# Mutating a nanobody against kynurenine formamidase

Target, bacterial kynurenine formamidase: MYSIDNSNNIIDISVPIDGQIPLWPDSLAPEVISVHSIEHEDGVNETRISMGMHAGSHLDAPSHFIKDAKSMNDLDLNLFFGNAFVVDLPNVPEVKAEDLARANIPEGTERLLIKTSNSKLWERNVGFQKNYVGLTIDAAEWLVKKKIKLVGLDYLSIAKFEQIEEVHVILLGAGIPLLEGINLSEVQEGIYTLISLPLNIQGVEGAPVRAVLIKQ

Starting nanobody, numbered sequentially like the target: QVQLVESVGGLVQPGDSLRLSCAASGPIDDKYVMAWFRQVPGKEREFVSHIILKKYALYADSVEGRFTISRDSAKRTVYLQMNTLAPEDTAAYYCAAGPAGQGPSLDPEEYESWGQGTLVTVSS

In silico complex, binder last:
């Protein structure tokens, strides 16, 4: 049985689901609709949401890019919590294998979160930034060879814009779910406990998550 | 459930090439990861190569640049072209198949189907 000390140890790395989040091109915005309100004398507050599974902070499952592969609710929940390393790569235009190899990523790391200059983009109230920092093909291959079990990055896609299919298929096809749309601006490089359990929505290729890091 | 059969291996000289094939006898589609592993007696089975969606290949560092994996979906066959063979490549070679995204594809435990293995010997 584990215990968690909550006093000032929790860092919320989720982005708020509101009308201000950046959206992938041609995506529909989340809709949050009050269907009953106490202010309008309905006796209860009740809200409905309509949103894409890949908006804001979310996880990708293999079925996102691979027909008939595992959906979110088929994945082992143990992938989504436990020790994680946050690597800080503040000055790269893209994440290459050599950047990861030069970093101080501990041997045997299973969950890797990649902090880049992307984290600053969440607070600028600007739309989608096509030139965001993402993984290259060789970085994706490096992660597979290092037996990474979960990888995350601080923008809407883990893959550089020009290599979306390649990077997603390499990682997801090798059984590595992707944690996307996280905000690491308040996080320093180091070891944390990650909790990023997806909503239990049946049969979907991705799911929203409330992602947190717990200081050790 | 897929049955996998490797071609006959062989005895070759250092520097030679050899092509292995692996035929699937049951239903298999392009969504399967096809892989090659090898095993030296007394050692654990090790990853050689895999191919996802017939075009996304990955190679162990020890064979990259010398070996090439390819797949012919019409023939339900995966190939391993082994060039510039060295005595260190002597092993039993196994073909494997599993659904893409099943789990860590470098781990043998994530593959559902295996061939019986074929011996490749590179003389010293």
């Amino acid at each position: 049985m584990y215990s968690i000390d909550n006093s000032n140890n929790i860092i919320d790395i989720s982005v708020p689901i509101d009308g201000q989040i950046p959206l992938w091109p041609d995506s529909l915005a989340p809709e949050v609709i009050s269907v009953h309100s106490i202010e309008h004398e309905d006796g209860v507050n009740e809200t409905r949401i309509s949103m894409g599974m890949h908006a804001g902070s979310h996880l990708d499952a293999p079925s996102h890019f691979i027909k008939d592969a595992k959906s979110m609710n088929d994945l082992d929940l143990n992938l989504f919590f436990g020790n994680a390393f946050v690597v800080d790569l503040p000055n790269v235009p893209e994440v290459k294998a050599e950047d990861l190899a030069r970093a101080n990523i501990p041997e045997g790391t299973e969950r890797l979160l990649i902090k880049t200059s992307n984290s600053k983009l969440w607070e600028r109230n600007v739309g989608f930034q096509k030139n965001y920092v993402g993984l290259t093909i060789d970085a994706a291959e490096w992660l597979v060879k290092k037996k990474i079990k979960l990888v995350g990055l601080d923008y809407l896609s883990i893959a550089k814009f020009e290599q979306i299919e390649e990077v997603h298929v390499i990682l997801l096809g090798a059984g590595i779910p992707l944690l996307e749309g996280i905000n690491l601006s308040e996080v320093q490089e180091g070891i944390y406990t990650l909790i990023s359990l997806p909503l239990n929505i049946q049969g979907v290729e991705g799911a929203p998550v409330r992602a947190v890091l717990i200081k050790q | 459930q897929v049955q996998l059969v490797e071609s006959v291996g062989g005895l070759v000289q250092p520097g030679d090439s050899l092509r292995l094939s692996c035929a699937a006898s049951g239903p298999i589609d392009d969504k399967y990861v096809m892989a090659w592993f090898r095993q030296v007696p007394g050692k654990e089975r090790e990853f050689v190569s895999h191919i996802i969606l017939k075009k996304y290949a990955l190679y162990a560092d020890s064979v990259e640049g010398r070996f090439t994996i390819s797949r012919d979906s019409a023939k339900r066959t995966v190939y391993l072209q082994m060039n510039t063979l060295a005595p260190e490549d002597t092993a039993a070679y196994y073909c494997a198949a599993g659904p893409a995204g099943q789990g860590p594809s470098l781990d043998p435990e994530e593959y559902e189907s295996w061939g019986q293995g074929t011996l490749v010997t590179v003389s010293s």

All structures, and every gain or loss in binding, are computed rather than measured.

## Design 1: Y56H

The starting nanobody is the first template. Its Y56, in CDR2, hydrogen-bonds to target E165 and rests against E166, V169 and I170. Probably, Y56H leaves the binder binding less tightly. Histidine keeps the packing but loses the hydrogen bond, perhaps because it is shorter.

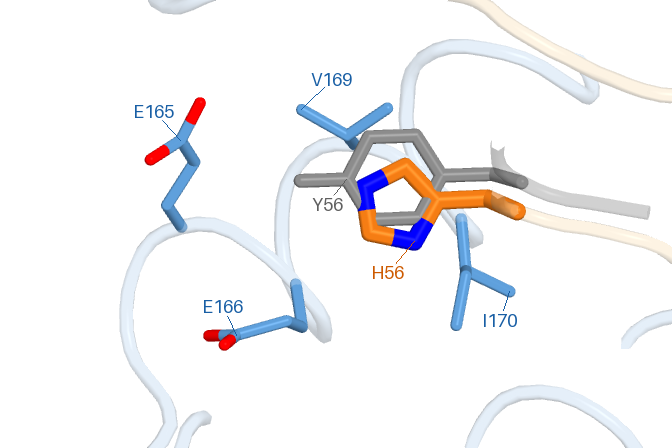
Y56H beside target E165, E166, V169 and I170, with the old side chain gray, the new one orange and the target blue. Only one of the repeated predictions is pictured each time, with dashes for its possible hydrogen bonds; the text counts only contacts that most of the models share.

## Design 2: S105I, L106I and D107L

In CDR3, S105 shares a backbone hydrogen bond with target A174, L106 touches target K145 and K147, and D107 forms a salt bridge with K147. Predicted binding under these mutations is impaired. The hydrogen bond, K145 contact and salt bridge disappear, and any of these losses could be responsible.

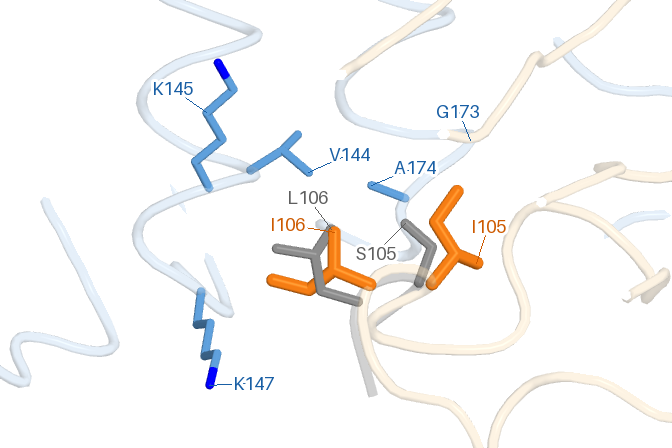
S105I and L106I with target V144, K145, K147, G173 and A174.

## Design 3: I52L, Y59R and D107H

Binder I52 touches target G173, the Y59 backbone hydrogen-bonds to target K145, and D107 pairs with K147. The predicted direction of binding is sharply downward. L52 adds contact with target V169 and R59 keeps the backbone bond, but the salt bridges from binder positions 107 and 64 vanish. Weaker charge pairing with the target's lysines is a plausible cause.

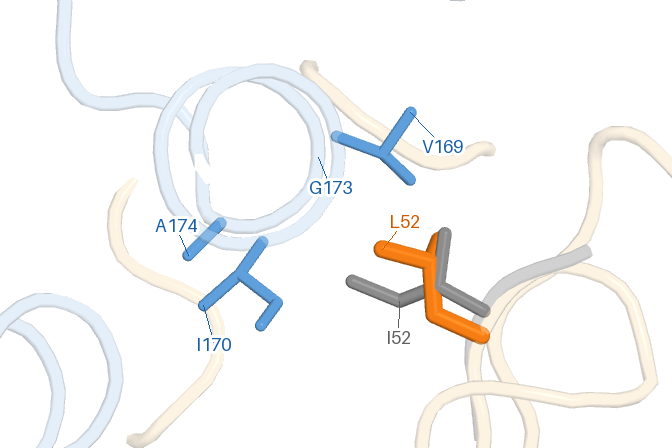
I52L with target V169, I170, G173 and A174.

## Design 4: P99R

P99, in CDR3, has no lasting contact with the target. P99R probably makes the binder hold more tightly, and this design becomes the template.

Arginine hydrogen-bonds to the backbone of target D68 and A69 and lies against K70. Binder A100 gains a backbone bond with K70, while G101 and Q102 lose theirs to target G173 and K70. Both the new side chain and release from proline's rigid ring may help the loop settle.

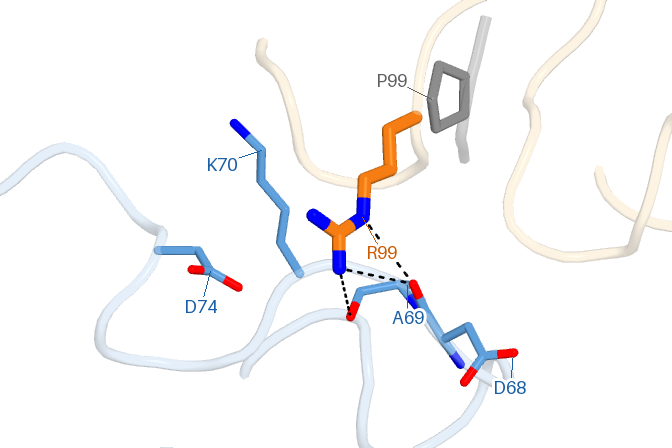
P99R with target D68, A69, K70 and D74.

## Design 5: E110G

E110, also in CDR3, makes no stable target contact. Modelled binding under E110G is greatly improved, and the mutation joins the template.

Glycine makes no stable contact either. Binder L106 now reaches target V144, and R99 packs against A69, though near the like charge of K70. These shifts hardly explain so large a gain; an indirect effect on loop shape is possible.

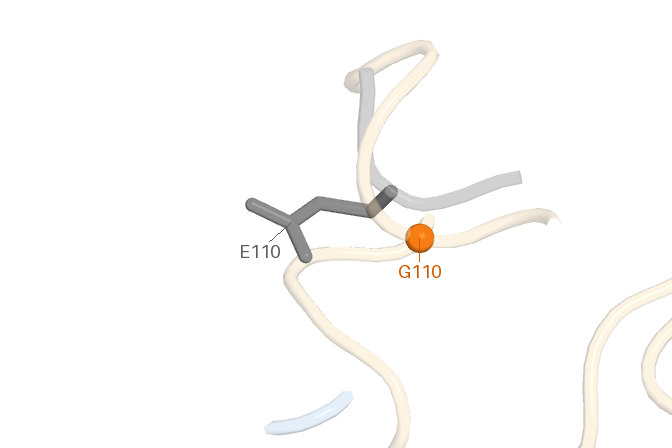
E110G, with no target residue close enough to draw.

## Design 6: S105R

Binder S105 sits against target A174, their backbones hydrogen-bonded. With S105R, predicted binding falls steeply. Arginine still touches A174, but the bond is lost, as is the one between binder A100 and target K70. Hydrogen bonds from Y56 and G101 return without compensating. Isoleucine here also accompanied loss of the A174 bond, suggesting that larger residues displace the backbone.

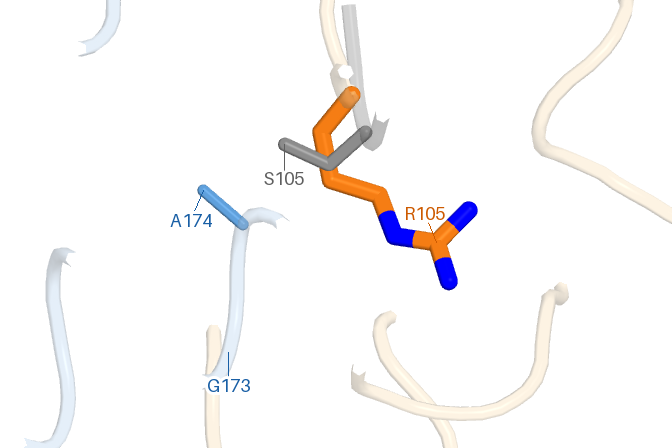
S105R with target G173 and A174.

## Design 7: G103T

G103, in CDR3, grazes target A174 and G175. G103T probably leaves the binder binding far less tightly. Threonine hydrogen-bonds to the G175 backbone, and the Y56 and G101 bonds return, but binder S105 loses its bond with A174. The loop may need a backbone shape that glycine adopts more easily.

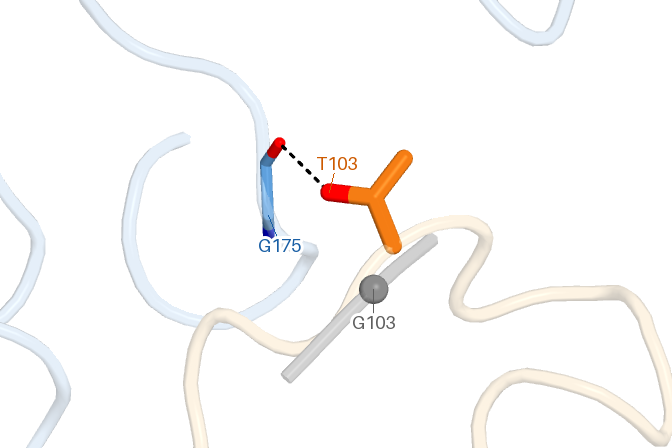
G103T with target G175.

## Design 8: L58R

L58, in CDR2, lies against E141, V144 and K145 on a target helix. Predicted binding under L58R is severely impaired. No reliable bound arrangement emerges, so new contacts cannot be read. A long, charged side chain presumably suits V144 and the hydrocarbon stems of its neighbors poorly.

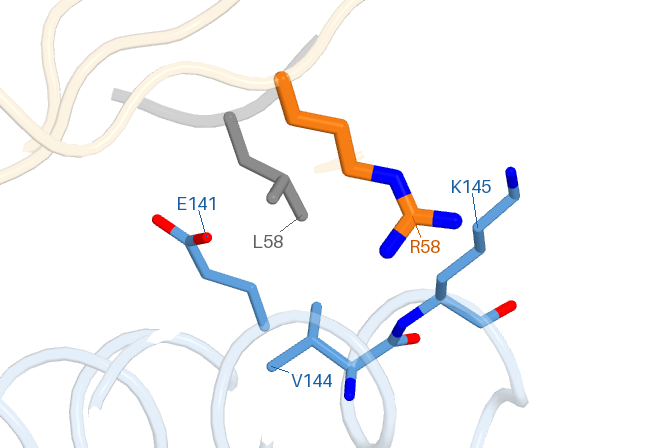
L58R with target E141, V144 and K145.

## Design 9: G101K

G101, in CDR3, lightly brushes target P62, K70 and L75. For G101K, the computed trend in binding is strongly downward. The binder's placement becomes uncertain. Lysine may crowd this spot and bring unwelcome positive charge near target K70.

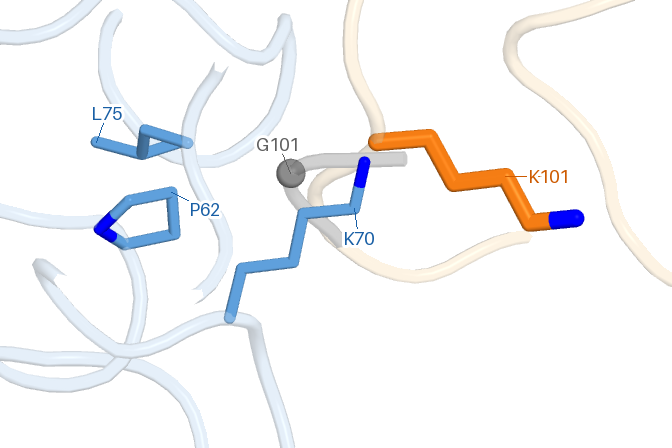
G101K with target P62, K70 and L75.

## Design 10: L58Q

This mutation replaces the binder leucine that covers target E141, V144 and K145. Probably, L58Q leaves binding much weaker. Again, no dependable complex is predicted. Since neutral glutamine fares badly too, the loss of hydrophobic packing explains both mutations better than charge does.

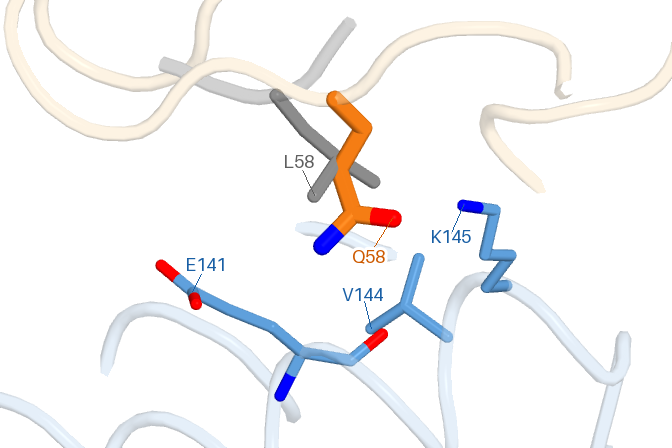
L58Q with target E141, V144 and K145.

## Design 11: D30Q

D30, in CDR1, only skims target I66 and K67. Predicted binding under D30Q is roughly preserved, and the template stays unchanged. Glutamine makes the same faint contacts, so the charge at this position appears to matter little.

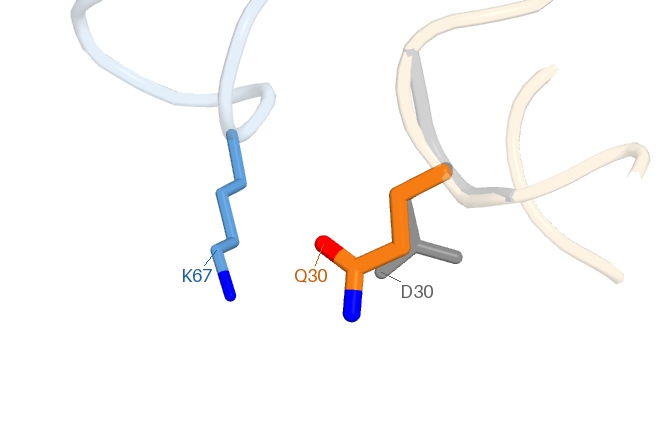
D30Q with target K67.

## Design 12: Y56L

In the current template, Y56 packs against target E166, V169 and I170 without bonding to E165. Y56L sends predicted binding sharply down. The model finds no convincing placement for the binder. Together with Y56H, this suggests that the site needs tyrosine's broad ring, which neither a smaller ring nor an aliphatic chain replaces.

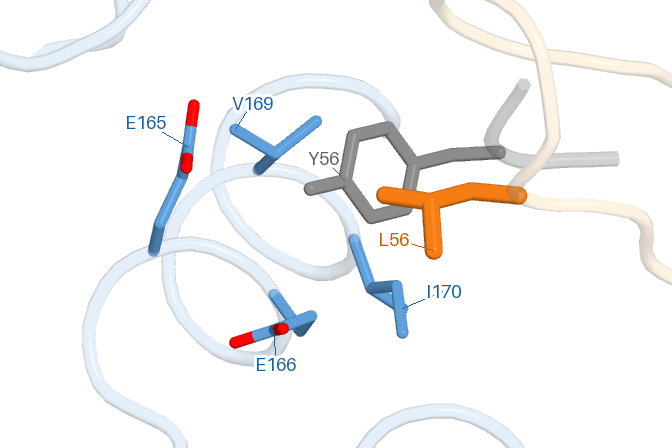
Y56L with target E165, E166, V169 and I170.

## Design 13: K31N, Q102T and P104F

K31, in CDR1, touches target D68, while Q102 and P104, in CDR3, graze target K70 and A174 respectively. Together, the mutations probably tighten binding, and all three enter the template.

N31 rests against target K67, and T102 remains marginal. F104 nestles among target V144, K147, K149 and I176, where aliphatic side chains and lysine stems suit an aromatic ring. That packing is a likely contributor, although no design tests it alone.

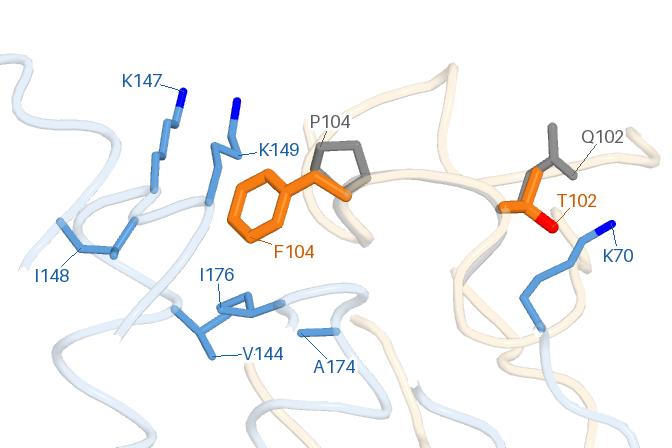
P104F and Q102T with target K70, V144, K147, I148, K149, A174 and I176.

## Design 14: R99S

Binder R99 now lies near the like-charged target K70. Modelled binding under R99S is about the same, and the template keeps arginine. Serine removes the charge and hydrogen-bonds to the target D68 backbone, while binder N31 bonds to the K67 backbone. Arginine thus seems dispensable, and its earlier benefit may have come partly from removing proline.

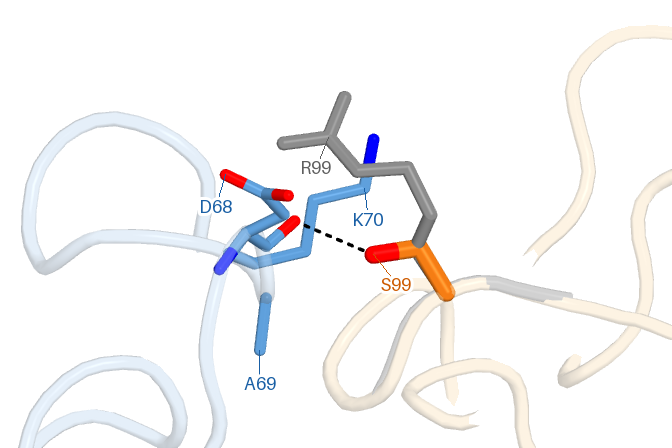
R99S with target D68, A69 and K70.

## Design 15: R99Y, A100F and S105W

Binder R99 neighbors target K70, A100 bonds to the K70 backbone and touches G173, and S105 bonds to the A174 backbone. Predicted binding drops heavily. No trustworthy complex results. Three large aromatics may overcrowd a loop that approaches the target closely, but their individual effects cannot be separated.

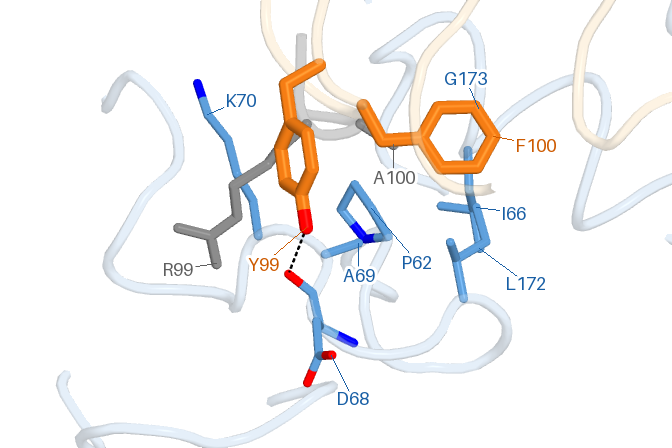
R99Y and A100F with target P62, I66, D68, A69, K70, L172 and G173.

## Design 16: V33Q

V33, in CDR1, makes only glancing contact with target G173. V33Q probably leaves the binder binding far less tightly. Glutamine makes little contact either, but CDR3 rearranges: A100 loses its K70 bond and G173 packing, while backbone bonds form at positions 101 and 102. Valine may support CDR3 in its favored shape.

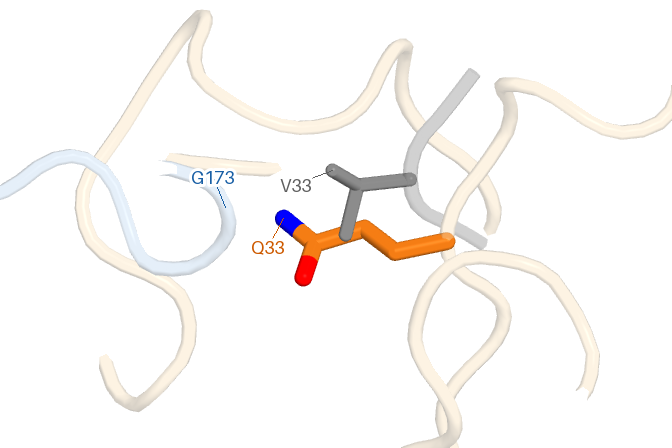
V33Q with target G173.

## What the target wants

The best design is design 13. It carries K31N, P99R, Q102T, P104F and E110G, and is predicted to bind far better than the starting nanobody.

Final sequence: QVQLVESVGGLVQPGDSLRLSCAASGPIDDNYVMAWFRQVPGKEREFVSHIILKKYALYADSVEGRFTISRDSAKRTVYLQMNTLAPEDTAAYYCAAGRAGTGFSLDPEGYESWGQGTLVTVSS

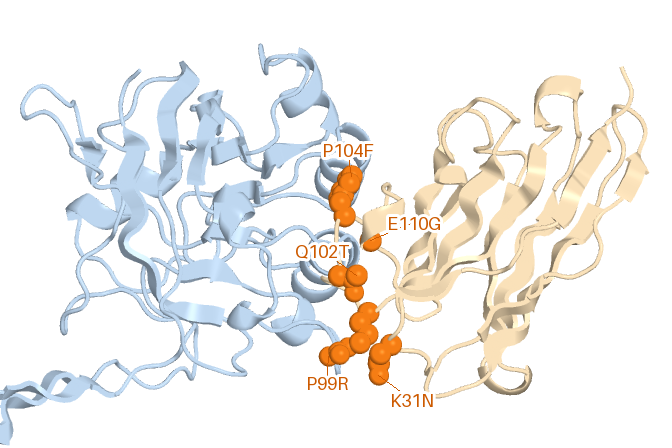
The final complex, with the target pale blue, the binder pale orange and the mutated side chains as orange spheres.

The predictions favor hydrophobic packing on the target's helices: binder Y56 supplies a broad ring against V169 and I170, and L58 a nonpolar side chain against V144. An aromatic at binder position 104 fits beside target V144 and I176, though its separate contribution is untested. Acidic binder residues complement the target's lysines, with D61 and E64 pairing with K145, D107 now with K149, and E112 with K70.

In CDR3, the predictions favor small residues at 100 and 105, whose backbones bond to target K70 and A174, and glycine at 101, 103 and 110. Position 99 accepts arginine or serine, and position 30 in CDR1 accepts aspartate or glutamine. The changes to avoid are polar residues at 58, smaller side chains at 56, glutamine at 33 and added bulk at 101, 103 or 105, even where a new hydrogen bond forms.